# Substitutions in a minibinder against GlmU

The target was the bifunctional protein GlmU, possibly a single domain of it: MGMEAKPKVVILCGGMGTRLREETEAKPKPLVEVGGHPILWHIMKLYAHAGFTDFVLCLGYKGQLIREHFEENNREGWNIIFADTGEKTNTGGRIKRAEKFIDCENFMATYGDGLSTVDLNALYDYHLRHGKVATITCVHPYSKYGEVALAKDGAVQNFVEKPVLKDYINGGFHVYKRGFLAYLGEDDVLEHKPFARLVQEKQMMGFRHEGFWHSMDTWRDKEDLNAMWNCGTPAWKIWKD

The starting design was a 64-residue minibinder: DIEEFEIKSGDDTYYIFIMPKSPNLYQVMIAFDYDDDYYDLIFLEVEAKSVDDVIQYIKDRFNI

A model of the two together, with the target as the first chain:
Amino acid sequence: MGMEAKPKVVILCGGMGTRLREETEAKPKPLVEVGGHPILWHIMKLYAHAGFTDFVLCLGYKGQLIREHFEENNREGWNIIFADTGEKTNTGGRIKRAEKFIDCENFMATYGDGLSTVDLNALYDYHLRHGKVATITCVHPYSKYGEVALAKDGAVQNFVEKPVLKDYINGGFHVYKRGFLAYLGEDDVLEHKPFARLVQEKQMMGFRHEGFWHSMDTWRDKEDLNAMWNCGTPAWKIWKD
Amino acid sequence: DIEEFEIKSGDDTYYIFIMPKSPNLYQVMIAFDYDDDYYDLIFLEVEAKSVDDVIQYIKDRFNI
């Protein structure tokens, strides 16, 4: 009785993280810590928990620091390929430049700044069942700004900081057939023409995730994630120590 | 064919991709330019008689 081979996980680690400027002057965003560990480590732990331990890290801004960190601290025993994809390369171009390391029929991909309880095995199985080129995890974001409800007399009735929005957005945690690499050029923004082409061709499917999802784009996001960790109940920590 | 539009509103840039799906129905993908290394995506279906009407719907809905 055979087991299906697990795909490689391509992680986009090359961005400058300008919204975290004070944190990222000395280190790249994927090395910004949550609970004493780089956020990239948390993302990789989520994949590893689901049995996906074969990583391709698409490096750019301060990529040598990411390489050094994981070369010195790979106590997890993960197989990690460090792909230098250039400092100023767009998301699609990074994946394209890592193409030579993607030797599997399907591969997974995500951003270096998002945490979720998405069931990665269910996501992968969904992708295989529908047979289309691409699957993206779809989530409900919080609003950047609070909402205020007013009574007819103008009295403030309600303020909801970071309410959950109704619409789905790109939550990361993607799966692609290897053939998707033909959609990508060296300078492409992944989320522009390549995605639009997939949608037009009816080759992109959405995997709805209603559970925990949180990105680390701002200092406040970092504080929120660290607060969750310090309270002892971080929602994304589905692995056991 | 995919119709592509760029709309700037304040400091934000919206990249809009409009794809015919059936008569008077369009699939729309909107990429928000919030950061050099990430784009938020919204997917919509819009009933409209033309691409121009789809664009006007988007401007009204997102106040742009």

All structures and binding changes here were predicted by a computational model, and none was measured.

Mutant 1. For D37F, the predicted verdict was an equivalent binder. In a binder loop, Asp37 had rested against the target's Gly15, and the larger Phe also reached Lys29, Tyr111, Gly112 and Asp113. However, the binder's Tyr38 lost its hydrogen bond to the target's Asn170 backbone, which may have offset the extra packing. The start remained the running best.

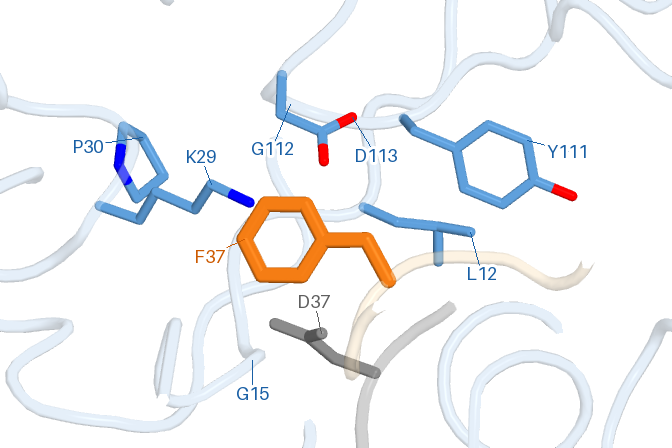
D37F near target Gly15, Lys29, Tyr111 and Asp113, with the old side chain gray, the new one orange and target residues blue. In every panel, a dashed line is a polar contact in that particular model; some don't hold up in repeat predictions, and the text doesn't count them.

Mutant 2. F17M/Y39W seemed to hurt predicted binding. On the binder's second strand, Phe17 had lain against the target's His192, Lys193 and Ala196, while Tyr39 on the fourth met Val189, Glu191 and His192. The mutant could not be placed reliably, so its contacts were unknown. Trading one ring for a flexible chain and enlarging the other may have spoiled the fit around His192. The pair was dropped.

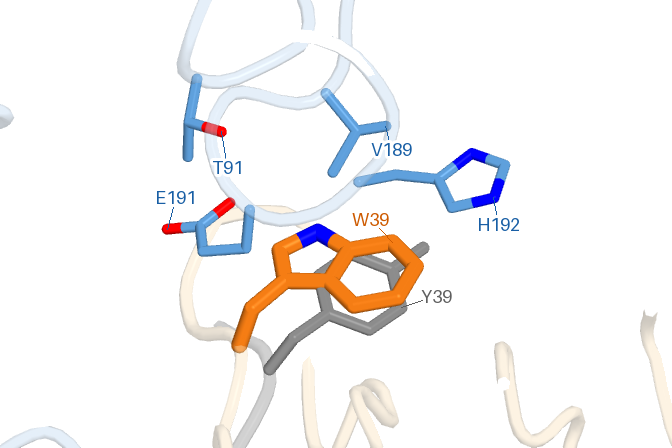
Y39W beside target Val189, Glu191 and His192.

Mutant 3. With I2V/E4Q, the modelled association with the target seemed to deteriorate. Near the binder's N-terminus, Ile2 had touched the target's Ala196 and Gln200, and Glu4 had formed a salt bridge with Lys193. Val is shorter and Gln uncharged, so either could have contributed, but the binding arrangement was too uncertain to tell. Neither was kept.

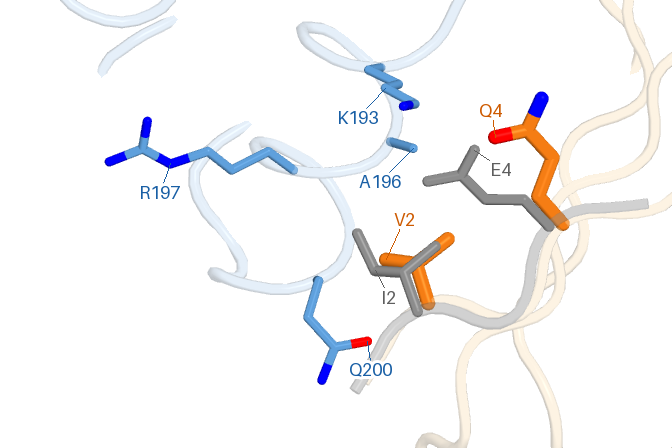
I2V/E4Q with target Lys193, Ala196 and Gln200.

Mutant 4. With E4D/F43H in place, the binder was predicted to underperform the running best by a wide margin. Asp kept the charge of Glu4 but had less reach toward the target's Lys193. His put a polar ring on the fourth strand, where Phe43 had met the target's hydrophobic Ile136, Val199 and Met204. Both were plausible costs, though no dependable model of the complex emerged, and the pair was discarded.

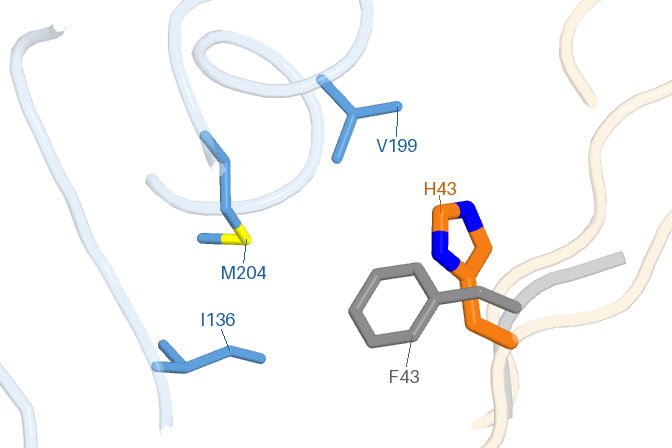
F43H facing target Ile136, Val199 and Met204.

Mutant 5. The computed verdict on F17T/L41Y was an impaired binder. Thr removed the binder's ring beside the target's His192, Lys193 and Ala196. On the fourth strand, Tyr added bulk where Leu41 had sat against the target's Asn170 and Phe195. Again the placement was uncertain, leaving lost packing and crowding as possible explanations. The starting design stayed.

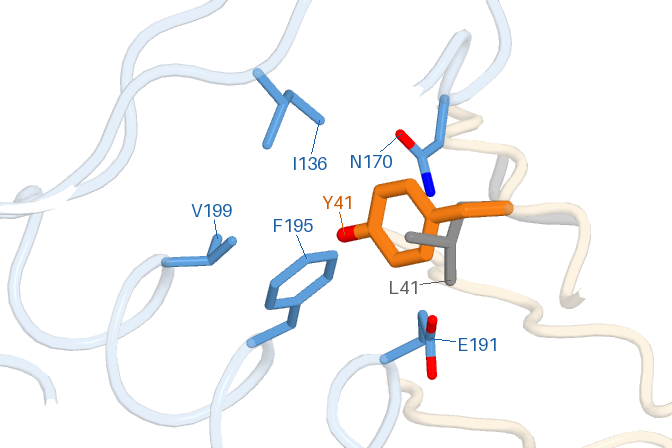
L41Y among target Asn170, Glu191 and Phe195.

Mutant 6. P20D/D35N seemed to help predicted binding. Binder position 20, on the second strand, had no lasting target contact as either Pro or Asp. In the loop, Asp35 had only grazed the target's Thr18 and Arg19, whereas Asn35 lay against Arg19 and Asp217 and hydrogen-bonded to the latter. An amide can donate such a bond, while a carboxylate would tend to repel Asp217.

Elsewhere, the binder's Asp33 gained a salt bridge with Arg19, Asp36 a hydrogen bond to Thr18, and Asp1 a backbone hydrogen bond to Gln200. Its Tyr34 and Tyr39 lost some packing, and Tyr38 lost its bond to Asn170. The substitutions were carried forward together as the new running best.

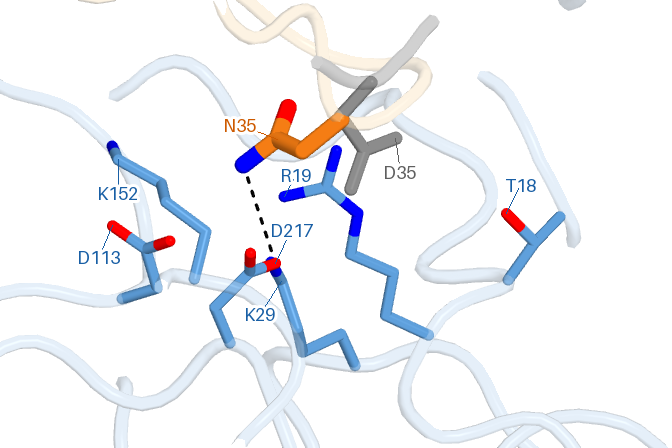
D35N near target Thr18, Arg19 and Asp217.

Mutant 7. With L41M, the computed association seemed to hold. Like the binder's Leu41, Met touched the target's Asn170, Glu191 and Phe195. One hydrophobic chain apparently stood in for another of similar size, and Leu stayed.

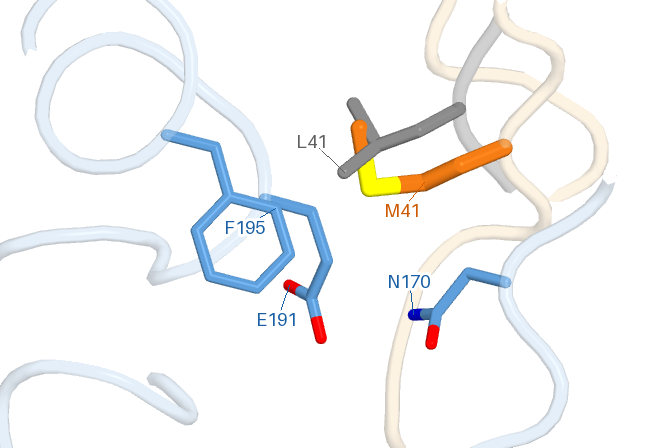
L41M beside target Asn170, Glu191 and Phe195.

Mutant 8. Carrying D36E, the binder underperformed the running best in the predictions. The loop's Asp36 had packed against and hydrogen-bonded to the target's Thr18. Glu kept these contacts, touched Gly17 and bonded to the backbone of Thr18 and Arg19, but the binder shifted on the target.

Its Asp37 gained a salt bridge with Lys29 while approaching the like-charged Asp113. Its Asn35 lost the Arg19 contact and the Asp217 bond, and Met19 left Val199. The longer side chain may have made its new bonds at the expense of the wider fit, and it was not kept.

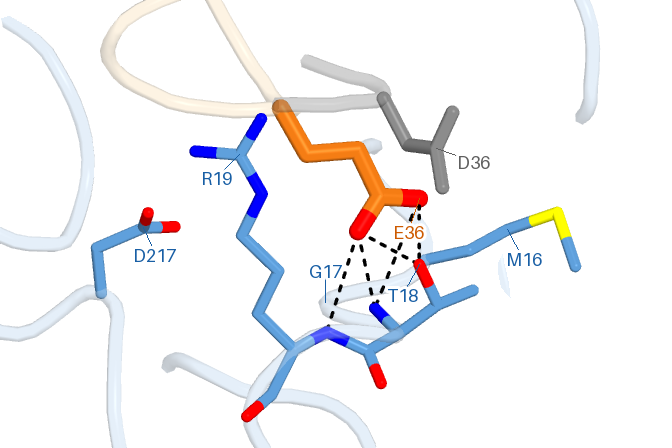
D36E with target Gly17, Thr18 and Arg19.

Mutant 9. Y14F/N35R came out as an equivalent binder in the model. On the second strand, Phe14 reached the target's Tyr145, where Tyr14 had made no consistent contact. Arg35 gave up Asn's Arg19 contact and Asp217 hydrogen bond, but still touched Asp217, formed a salt bridge with Asp113 and bonded to Ser215. The binder shifted, apparently exchanging one workable set of contacts for another. The running best was unchanged.

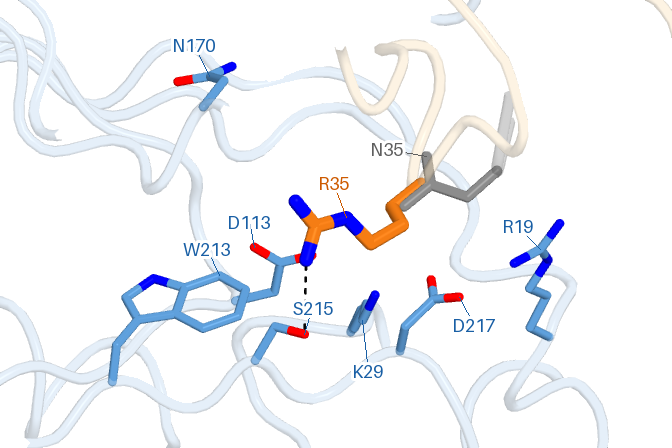
N35R among target Asp113, Ser215 and Asp217.

Mutant 10. Y14R seemed to hurt predicted binding. Neither Tyr nor Arg at this binder strand position touched the target consistently, so the contacts did not explain the decline. Tyr was retained.

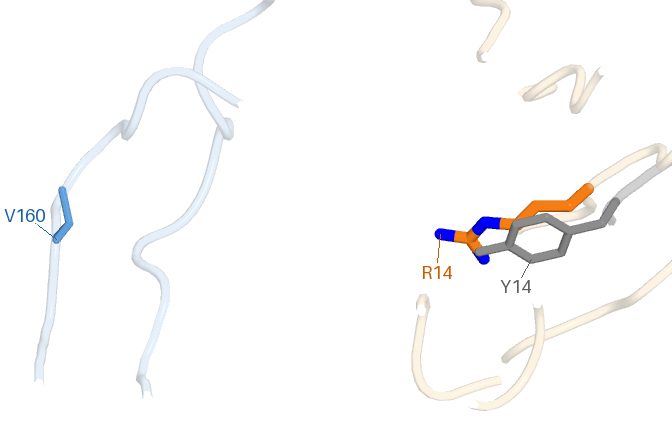
Y14R with target Val160.

Mutant 11. With L41T, the modelled association seemed to improve greatly. The binder lost Leu41's packing against the target's Asn170, Glu191 and Phe195, but the backbone of Thr41 now hydrogen-bonded to that of Asn170. Farther along, the binder's Phe43 made a similar backbone bond with Tyr168, and its Tyr39 regained contact with Glu191.

Thr is small, branched at its beta carbon and well suited to strands. It probably let the binder's fourth strand settle against the target's strand and pair with it, which the longer Leu and Met may have hindered. This became the running best.

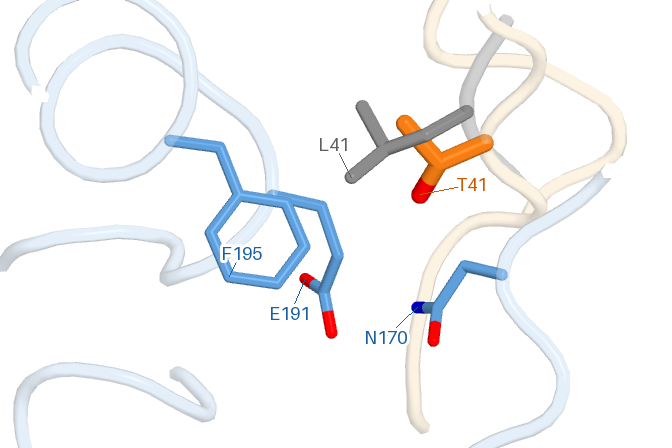
L41T next to target Asn170, Glu191 and Phe195.

Mutant 12. With D36L/R61M in place, the binder was predicted to fall far short of the running best. Asp36 had hydrogen-bonded to the target's Thr18 and Met16 backbone, whereas Leu only brushed Thr18. On the binder's helix, Met61 made no lasting contact where Arg61 had formed a salt bridge with the target's Asp167.

The binder's Asp33 also lost its salt bridge with Arg19, and Phe43 its backbone bond with Tyr168. New hydrogen bonds from its Asp37 and Thr41 apparently did not compensate. Both substitutions removed polar anchors, so neither could be blamed alone, and both were dropped.

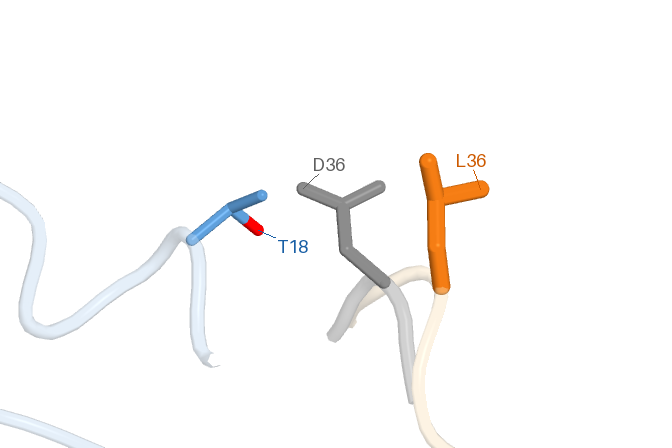
D36L beside target Thr18.

Mutant 13. For M29I/Y38H, the predicted verdict was an improved binder. On the third strand, Ile29 kept Met's contacts with the target's Phe195 and Ala196 and traded His192 for Val199. On the fourth, His38 did what Tyr had done, touching Tyr111 and Asp113 and hydrogen-bonding to Asp113.

The binder's Thr41 now packed against Asn170 and Phe195, and its Phe43 moved from Ile136 and Val199 toward Asn170, while Tyr39 left Glu191. The more compact side chains may have let the sheet sit closer, though their effects were not separated. The pair joined the running best.

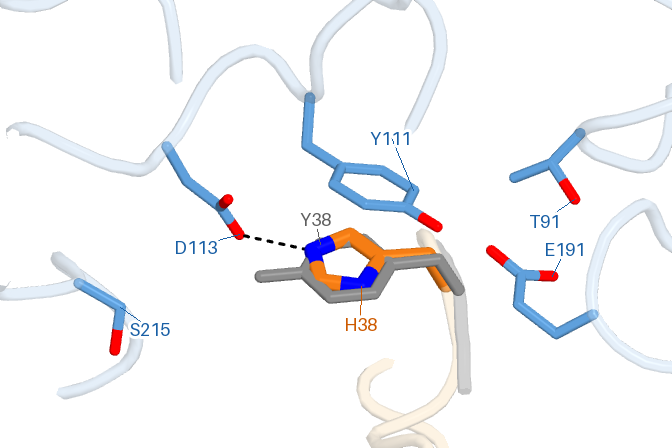
Y38H with target Tyr111 and Asp113.

Mutant 14. N35D seemed to hurt computed binding. The binder's Asn35 had touched the target's Arg19 and bonded to Asp217, but Asp instead met Gly17 and formed a salt bridge with Lys29. The binder's Asp33 and Asp37 found new bonds, while Asp36 lost its hold on Met16 and Thr18. Repulsion from Asp217 may have rearranged the loop. This lone reversal suggested that D35N had contributed in mutant 6, and Asn stayed.

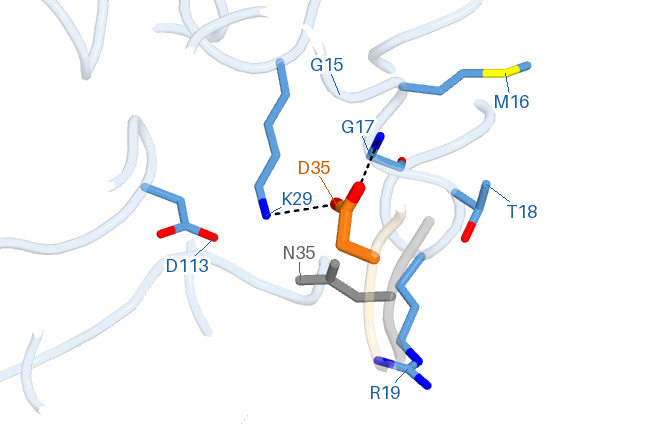
N35D near target Gly17, Arg19 and Lys29.

Mutant 15. With I18V, the predicted association seemed to hold. Neither side chain at this second-strand position made lasting contact with the target. The binder's Glu45 lost its packing and backbone bond with the target's Lys166, at no evident cost. Ile was retained.

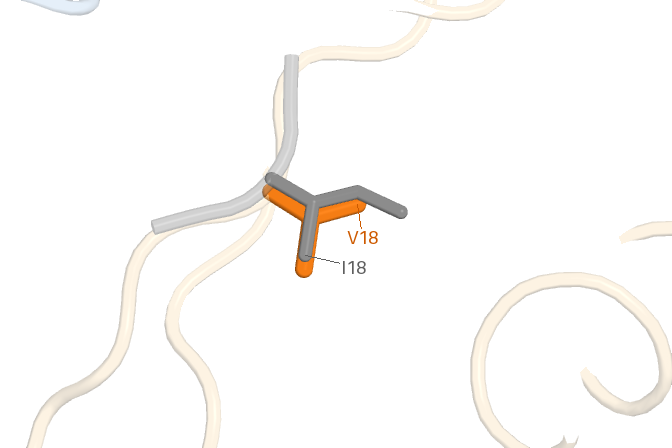
I18V, with no target residue close enough to be drawn.

The best design overall was mutant 13, carrying P20D/M29I/D35N/Y38H/L41T. It was predicted to bind far better than the start, with a confidently modelled interface: DIEEFEIKSGDDTYYIFIMDKSPNLYQVIIAFDYNDDHYDTIFLEVEAKSVDDVIQYIKDRFNI

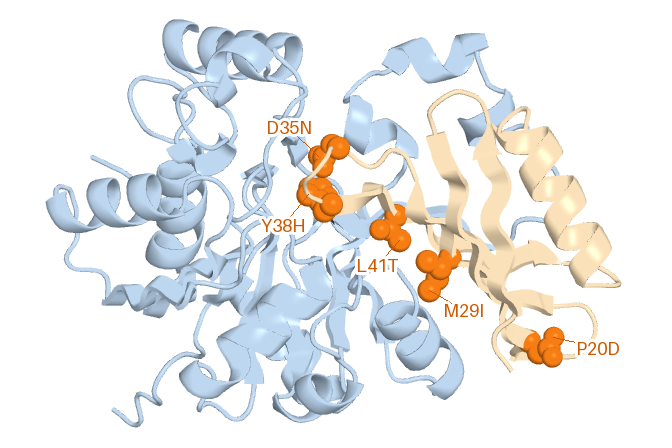
The whole final complex, with the target pale blue, the binder pale orange and side chains that differ from the start as orange spheres.

The predictions favored a binder whose fourth strand paired with the target's backbone, from Thr41 and Phe43 opposite Asn170 and Tyr168 through to Glu45 and Glu47. Small, branched Thr at binder position 41 was the clearest single gain. Hydrophobic and aromatic side chains at binder positions 2, 17, 19, 29, 39 and 43 covered the target from His192 to Met204, and Ile29 and His38 were favored as a pair.

Around that core, the predictions favored polar partners: the binder's Glu4, Asp33 and Arg61 opposite the target's Lys193, Arg19 and Asp167, a short Asp36 at Thr18, and a hydrogen-bond donor such as Asn at position 35. They argued against Asp at binder position 35, Glu at 36 and Arg at 14. With less certainty, since these came in pairs, they also disfavored replacing the rings at 17, 39 and 43, shortening Ile2, altering Glu4, putting Tyr at 41, or making 36 and 61 hydrophobic.